# Substitutions in a minibinder against an Acinetobacter LprI-like protein

The target is the lysozyme inhibitor LprI-like N-terminal domain-containing protein from Acinetobacter.

Target sequence, possibly a single domain: MKILIALILTTIPFATYAMCENERSNGTTISINECYKKEAQKSDKKIMQVYTNYKNTLNTTEQKNLLEVQRSWISYKMKQCNFEVASYGTIAGQLHAQCMINMNNRRINELKYMQDCGLESSSNFCMNYRPA

Starting minibinder: DDDDDDDDDDDEEDLILYMLKMRIEAFIEQLKKAADDDDDAAAAANLLFFAVSYVEMYYNMLKELEEEEEEEE

Computed backbone of the complex, before any changes:
């Protein structure tokens, strides 16, 4: 009996959290939009912190190159998310914010990977192997 | 090289301003499409809400950079 209870507890899958799920259940447009606005702000602050951490490990030339790469990536992100929500037409604010946050999360992982890679680890191979 | 003595947060400011620029350009493009479709005041109001919200967000991020700089002095 106790062993079976323990096995059941270890096999219960962890719930996947969707962004702003509580506000979406409440159903007010204003509260949902405010939640996505706050999550977008947190996401933009996080990617800036991760960018700054990586930049500070680089020399001046590398920092200038990273800035140009990050500017290009921001442009790509905006165009990609605009494309994804274009067919929805009117109220795409939630979907756009979700797209932007998801892209930020992937870029954060890339920036952290590049920082961990460093020049001492034979950067040709480390940088070429992107995490899944 | 002495030209690099004051750019500790210039890159971060550049990126915040670039994000703002991209948002304004997208907002203008969306307004042009709404004007061509010619009938959706609710869509225009929603576009304006988010445009204002993002301007406020990036302005506050720029102010936070300035405040951090002042506190370290």
């Amino acid at each position: 009996m106790k062993i079976l209870i323990a096995l059941i507890l270890t096999t219960i899958p962890f719930a996947t959290y969707a962004m702003c799920e509580n506000e979406r259940s409440n159903g007010t447009t204003i509260s949902i939009n405010e939640c996505y606005k706050k999550e977008a702000q947190k996401s933009d602050k996080k990617i800036m912190q991760v960018y700054t951490n990586y930049k500070n490990t680089l020399n001046t030339t590398e920092q200038k190159n990273l800035l140009e790469v990050q500017r290009s990536w921001i442009s790509y992100k905006m165009k990609q998310c605009n494309f994804e929500v274009a067919s929805y037409g009117t109220i795409a604010g939630q979907l756009h914010a979700q797209c932007m946050i998801n892209m930020n999360n992937r870029r954060i992982n890339e920036l952290k990977y590049m920082q961990d890679c460093g020049l001492e680890s034979s950067s040709n191979f480390c940088m070429n192997y992107r995490p899944a | 090289d002495d030209d690099d003595d004051d750019d500790d947060d210039d890159d971060e400011e550049d990126l915040i301003l670039y994000m703002l620029k991209m948002r304004i350009e997208a907002f203008i493009e969306q307004l042009k499409k709404a004007a061509d479709d010619d009938d959706d005041a609710a869509a225009a109001a929603n576009l304006l809400f988010f445009a204002v919200s993002y301007v406020e967000m990036y302005y506050n991020m720029l102010k936070e950079l300035e405040e951090e700089e002042e506190e370290e002095e």

All structures and outcomes here are computed predictions, and no binding has been measured.

## M57Q

Let's talk about M57Q. It is predicted to hurt binding badly. In the starting design, which serves as the template, M57 on binder helix 3 rests against target A40 and Q41. With glutamine, the binder cannot be placed reliably on the target, so there are no new contacts to compare. A polar amide probably substitutes poorly for the nonpolar thioether.

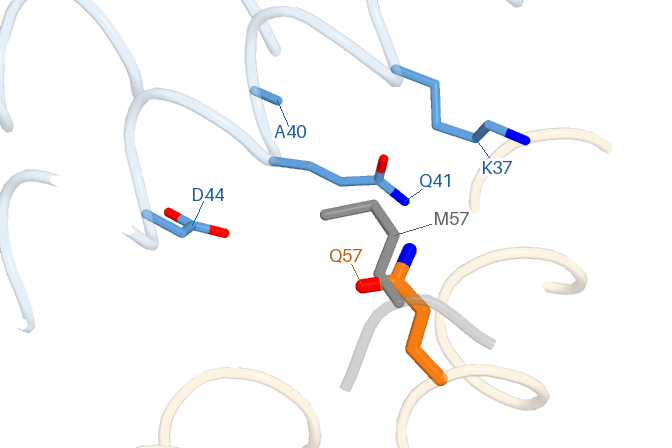
M57Q, with the old side chain in gray, the new one in orange, and target K37, A40, Q41 and D44 in blue. In every panel, a dashed line is a polar contact in that particular model; a bond that most other predictions lack is treated as absent in the text.

## M19I

Consider M19I, which tends to worsen modelled binding. M19 on binder helix 2 touches target M48 and I74, whereas isoleucine reaches only I74. Both side chains are hydrophobic, so the likely problem is shape: the shorter, branched residue does not span this patch. The template keeps M19.

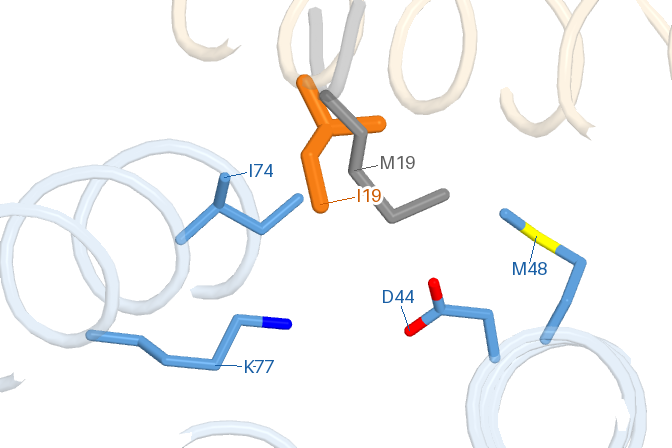
M19I with target D44, M48, I74 and K77.

## D11E

Predicted binding to the target under D11E is impaired. On binder helix 2, glutamate keeps aspartate's salt bridge to target K55 and its contact with target L67. Elsewhere, binder A26 meets target M78 while binder L15 leaves target I74. These contacts do not clearly explain the decline, and D11 stays.

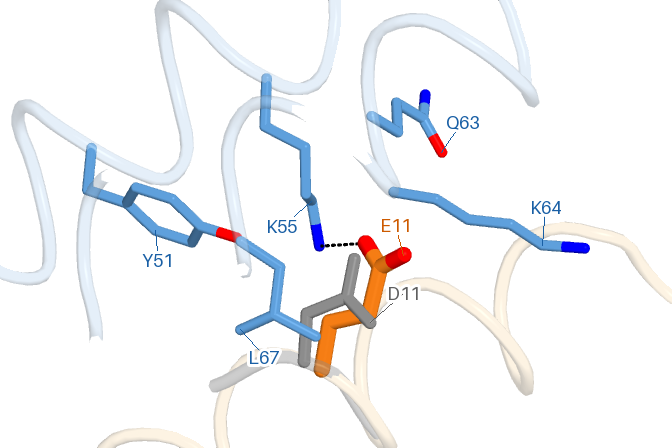
D11E with target Y51, K55 and L67.

## R23V

If R23V is introduced into the binder, binding is expected to improve. R23 on helix 2 lies against target M78 and hydrogen-bonds to target H96. Valine keeps only the M78 contact, but its neighbors gain: binder F27 now meets H96, binder M22 reaches target I74, and the backbone of binder A26 hydrogen-bonds to target N82. Binder L15 and M61 lose their packing with target I74 and K45, respectively.

A compact nonpolar residue may let this stretch of helix settle closer than the long, charged arginine allows. This mutant becomes the template.

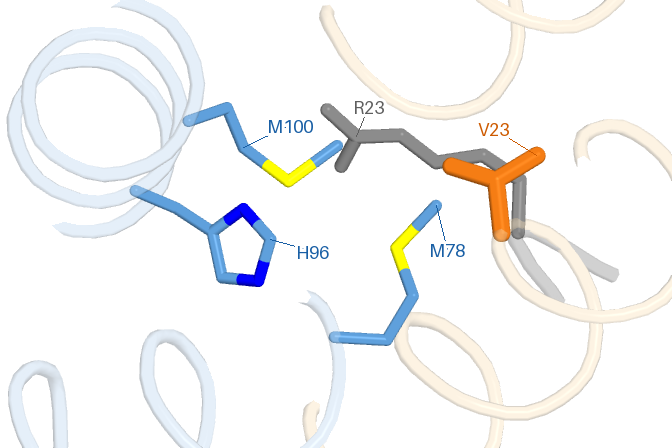
R23V with target M78, H96 and M100.

## V23A

It would seem that V23A leaves predicted affinity lower. Alanine only grazes target M78, which valine contacts well. Binder N46 also loses its hydrogen bond to the backbone of target Q94, and binder M57 parts from target D44. In this template, a methyl group may be too small to hold the same fit. V23 is retained.

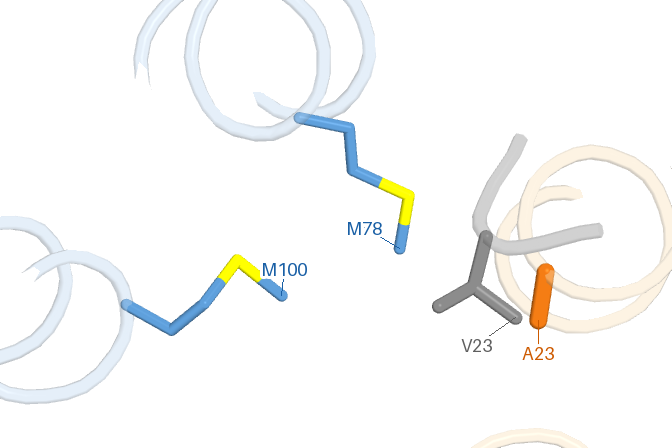
V23A with target M78 and M100.

## E12D

Let's talk about E12D. It makes little difference to computed binding. E12 on binder helix 2 touches target M48, Y51 and T52, while the shorter aspartate packs only with M48. The hydrogen bond to target T52 and the salt bridge to target K55 both survive, which may be why either acid serves. The template keeps E12.

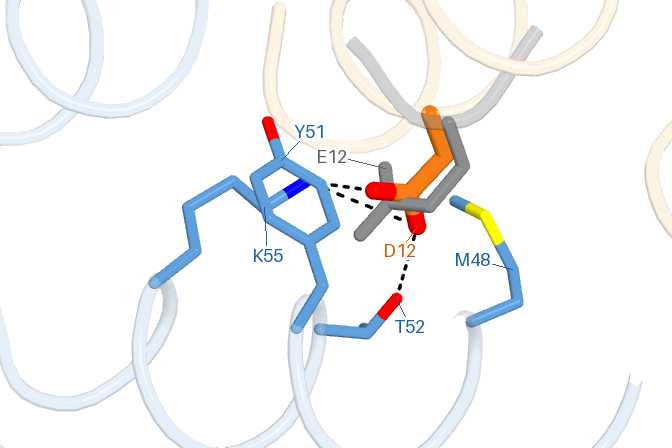
E12D with target M48, Y51, T52 and K55.

## V23E

Consider V23E, which sharply worsens predicted binding. Glutamate still touches target M78, but the contacts that came with valine disappear: binder M22, A26 and F27 no longer engage target I74, N82 and H96, respectively. Together with the arginine result, this suggests that a long side chain of either charge sits poorly beside M78. The mutant is set aside.

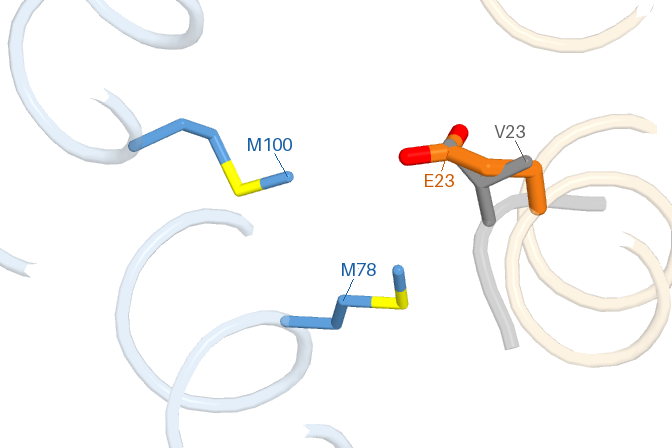
V23E with target M78 and M100.

## F27L

Modelled binding under F27L is severely impaired. F27 on binder helix 2 lies against target H96, whereas leucine finds no lasting partner. Binder Y54 takes up contact with H96, but binder A26 and E29 lose their hydrogen bonds to target N82. The flat aromatic ring plausibly fits the histidine in a way that also positions the surrounding helix. F27 stays.

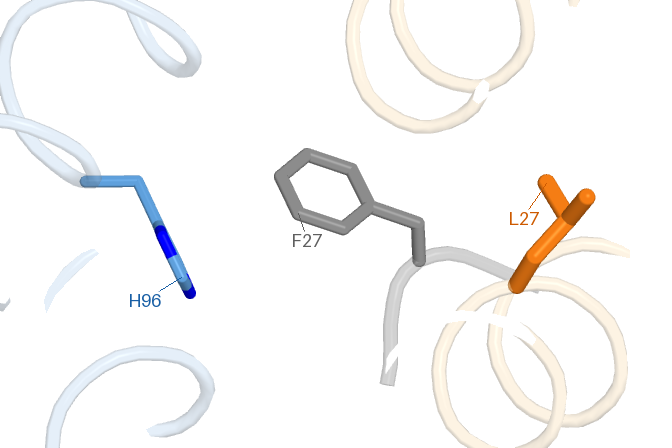
F27L with target H96.

## L47Q

If L47Q is introduced, binding is predicted to weaken greatly. L47 on binder helix 3 sits against target A92. The mutant adopts a different pose, in which glutamine only brushes target N82 and binder M22, A26 and F27 lose their contacts with target I74, N82 and H96. The nonpolar contact with A92 may help set the binder's orientation. The template keeps L47.

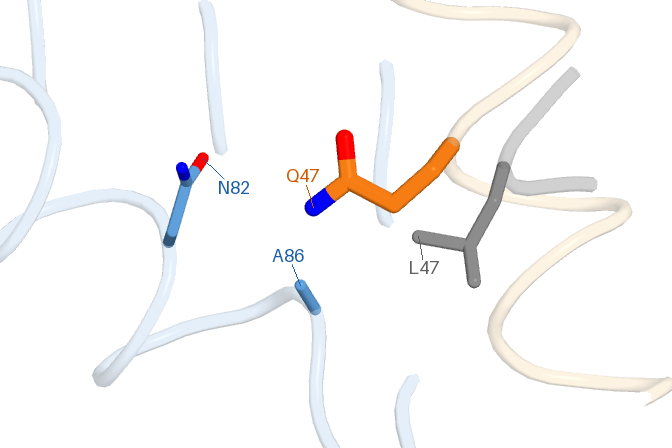
L47Q with target N82 and A86, the old binder superimposed on the new pose.

## F49N

It would seem that F49N leaves computed affinity far lower. F49 on binder helix 3 covers target N33 and K37, while asparagine makes no consistent contact. The helix 2 contacts with target I74, N82 and H96 suffer here too. Although N33 and K37 have polar ends, their carbon atoms offer a surface that probably favors a broad ring. F49 is retained.

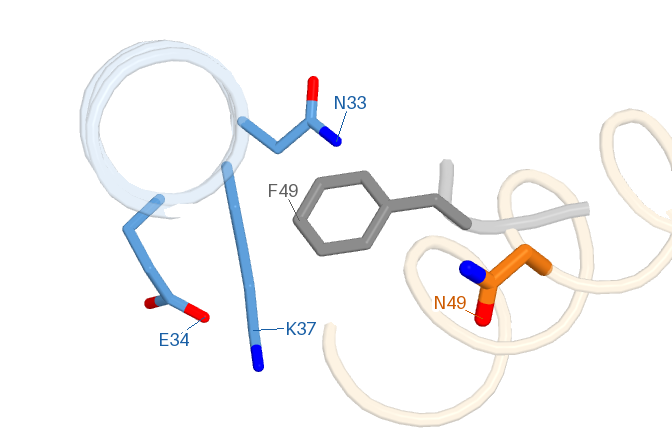
F49N with target N33, E34 and K37.

## A26L

Let's talk about A26L. It hurts predicted binding. Leucine preserves this helix 2 position's contact with target M78 but loses the backbone hydrogen bond to target N82. Binder E29 and Q30 lose their hydrogen bonds to N82 as well. The added bulk likely holds the helix away from the target, and A26 stays.

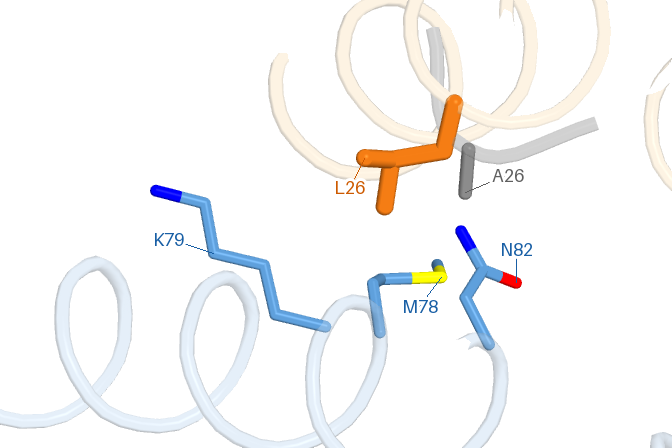
A26L with target M78, K79 and N82.

## M57R

Consider M57R, which makes modelled binding much worse. Arginine touches target A40, Q41 and D44, as methionine does in this template, and adds a salt bridge to D44. However, binder M22, V23 and A26 lose contacts with target I74, M78 and N82. Since glutamine also fares badly, the site appears to prefer a nonpolar side chain, even with an acid nearby. M57 is kept.

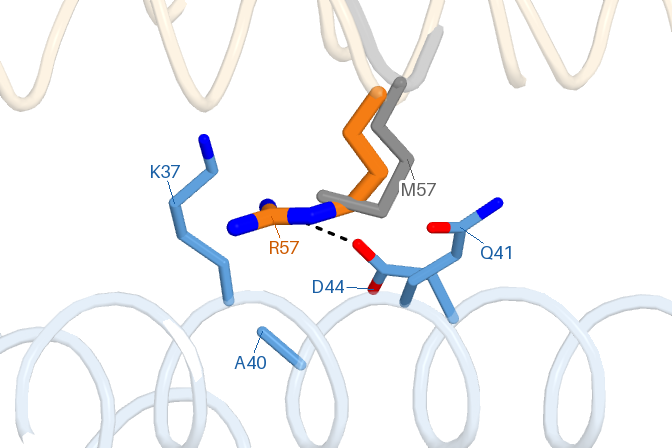
M57R with target A40, Q41 and D44.

## M22K

Predicted binding to the target under M22K is improved. On binder helix 2, lysine lies along target I74, S75 and M78 just as methionine does, so the contacts do not explain the gain. Possibly its carbon chain supplies the packing while its charged tip suits the surrounding water. This mutant, carrying R23V and M22K, becomes the template.

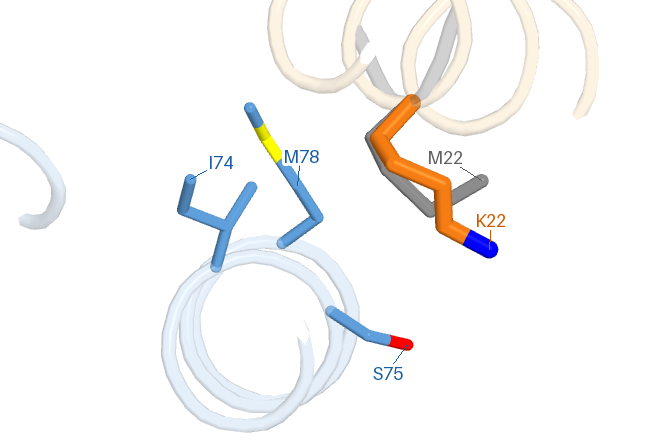
M22K with target I74, S75 and M78.

## D37R

If D37R is introduced, binding is expected to stay about the same. D37 on binder helix 2 has no stable partner, whereas arginine hydrogen-bonds to the backbone of target A86, in a loop. Binder Y54 also gains contact with target A97, but binder Q30 loses its bond to the backbone of target V85. These changes may cancel out, and the template keeps D37.

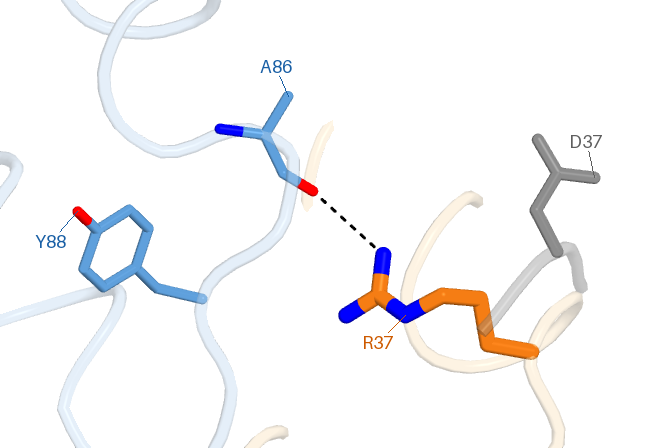
D37R with target A86 and Y88.

## Q30L

It would seem that Q30L leaves predicted affinity roughly where it was. Q30 on binder helix 2 hydrogen-bonds to the backbones of target N82 and V85. Leucine cannot make those bonds but nestles against target N82, V85 and H96. Broader packing apparently offsets the lost polar contacts. Q30 stays.

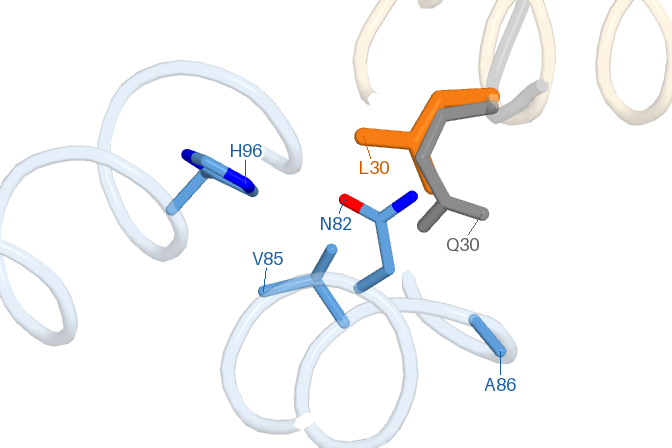
Q30L with target N82, V85, A86 and H96.

## Y18F

Let's talk about Y18F. It leaves computed binding essentially unchanged. On binder helix 2, either ring rests against target R71 and I74, suggesting that the tyrosine hydroxyl contributes little. The template keeps Y18.

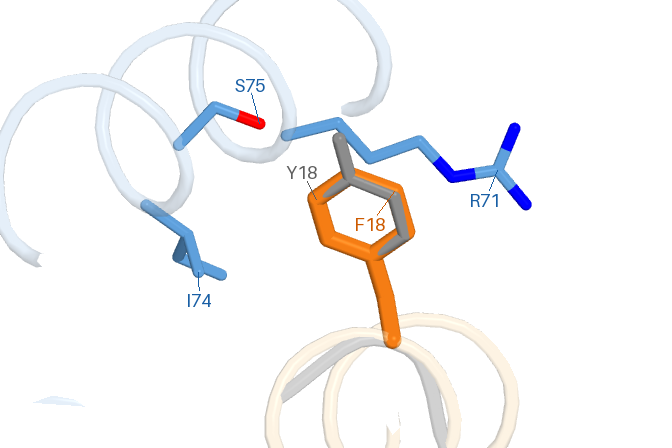
Y18F with target R71, I74 and S75.

## V23A

Consider V23A, which tends to leave predicted binding alone now that the template carries K22. Alanine again only skims target M78, yet this time the other contacts hold. The value of valine's extra bulk may therefore depend on the neighboring residue, though the contacts do not show how. V23 is retained.

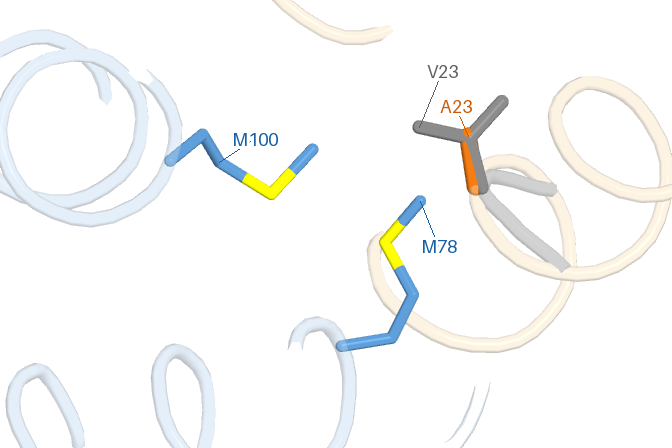
V23A with target M78 and M100.

## The resulting design

The best design carries M22K and R23V. It is predicted to bind far better than the starting design, and its interface is modelled with confidence.

Final sequence: DDDDDDDDDDDEEDLILYMLKKVIEAFIEQLKKAADDDDDAAAAANLLFFAVSYVEMYYNMLKELEEEEEEEE

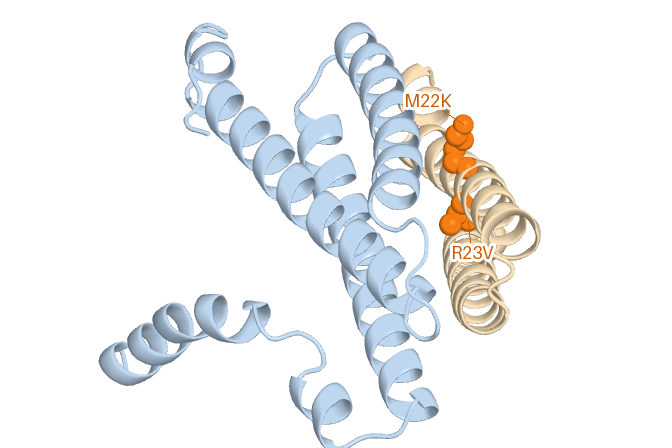
The final complex, with the target in pale blue, the binder in pale orange, and the side chains from M22K and R23V as orange spheres.

## What this target wants from a binder

The predictions favor a close fit of binder helix 2 along target I74, M78, N82 and H96. On the binder, this means methionine's reach at 19, lysine over methionine at 22, a small residue at 26 and an aromatic ring at 27. Position 23 does best with a compact nonpolar side chain, and valine is more dependable than alanine. On helix 3, the predictions favor hydrophobic residues: binder L47 against target A92, binder F49 against target N33 and K37, and binder M57 against target A40 and Q41.

Binder acids at 11 and 12 pair with target K55, with aspartate preferred at 11 and either acid accepted at 12. Binder positions 18, 30 and 37 tolerate the substitutions tried.

The predictions disfavor long charged residues at binder position 23, extra bulk at 26, isoleucine at 19, leucine at 27, and polar replacements at 47, 49 or 57. A new salt bridge or hydrogen bond need not raise predicted affinity when contacts elsewhere are lost along with it.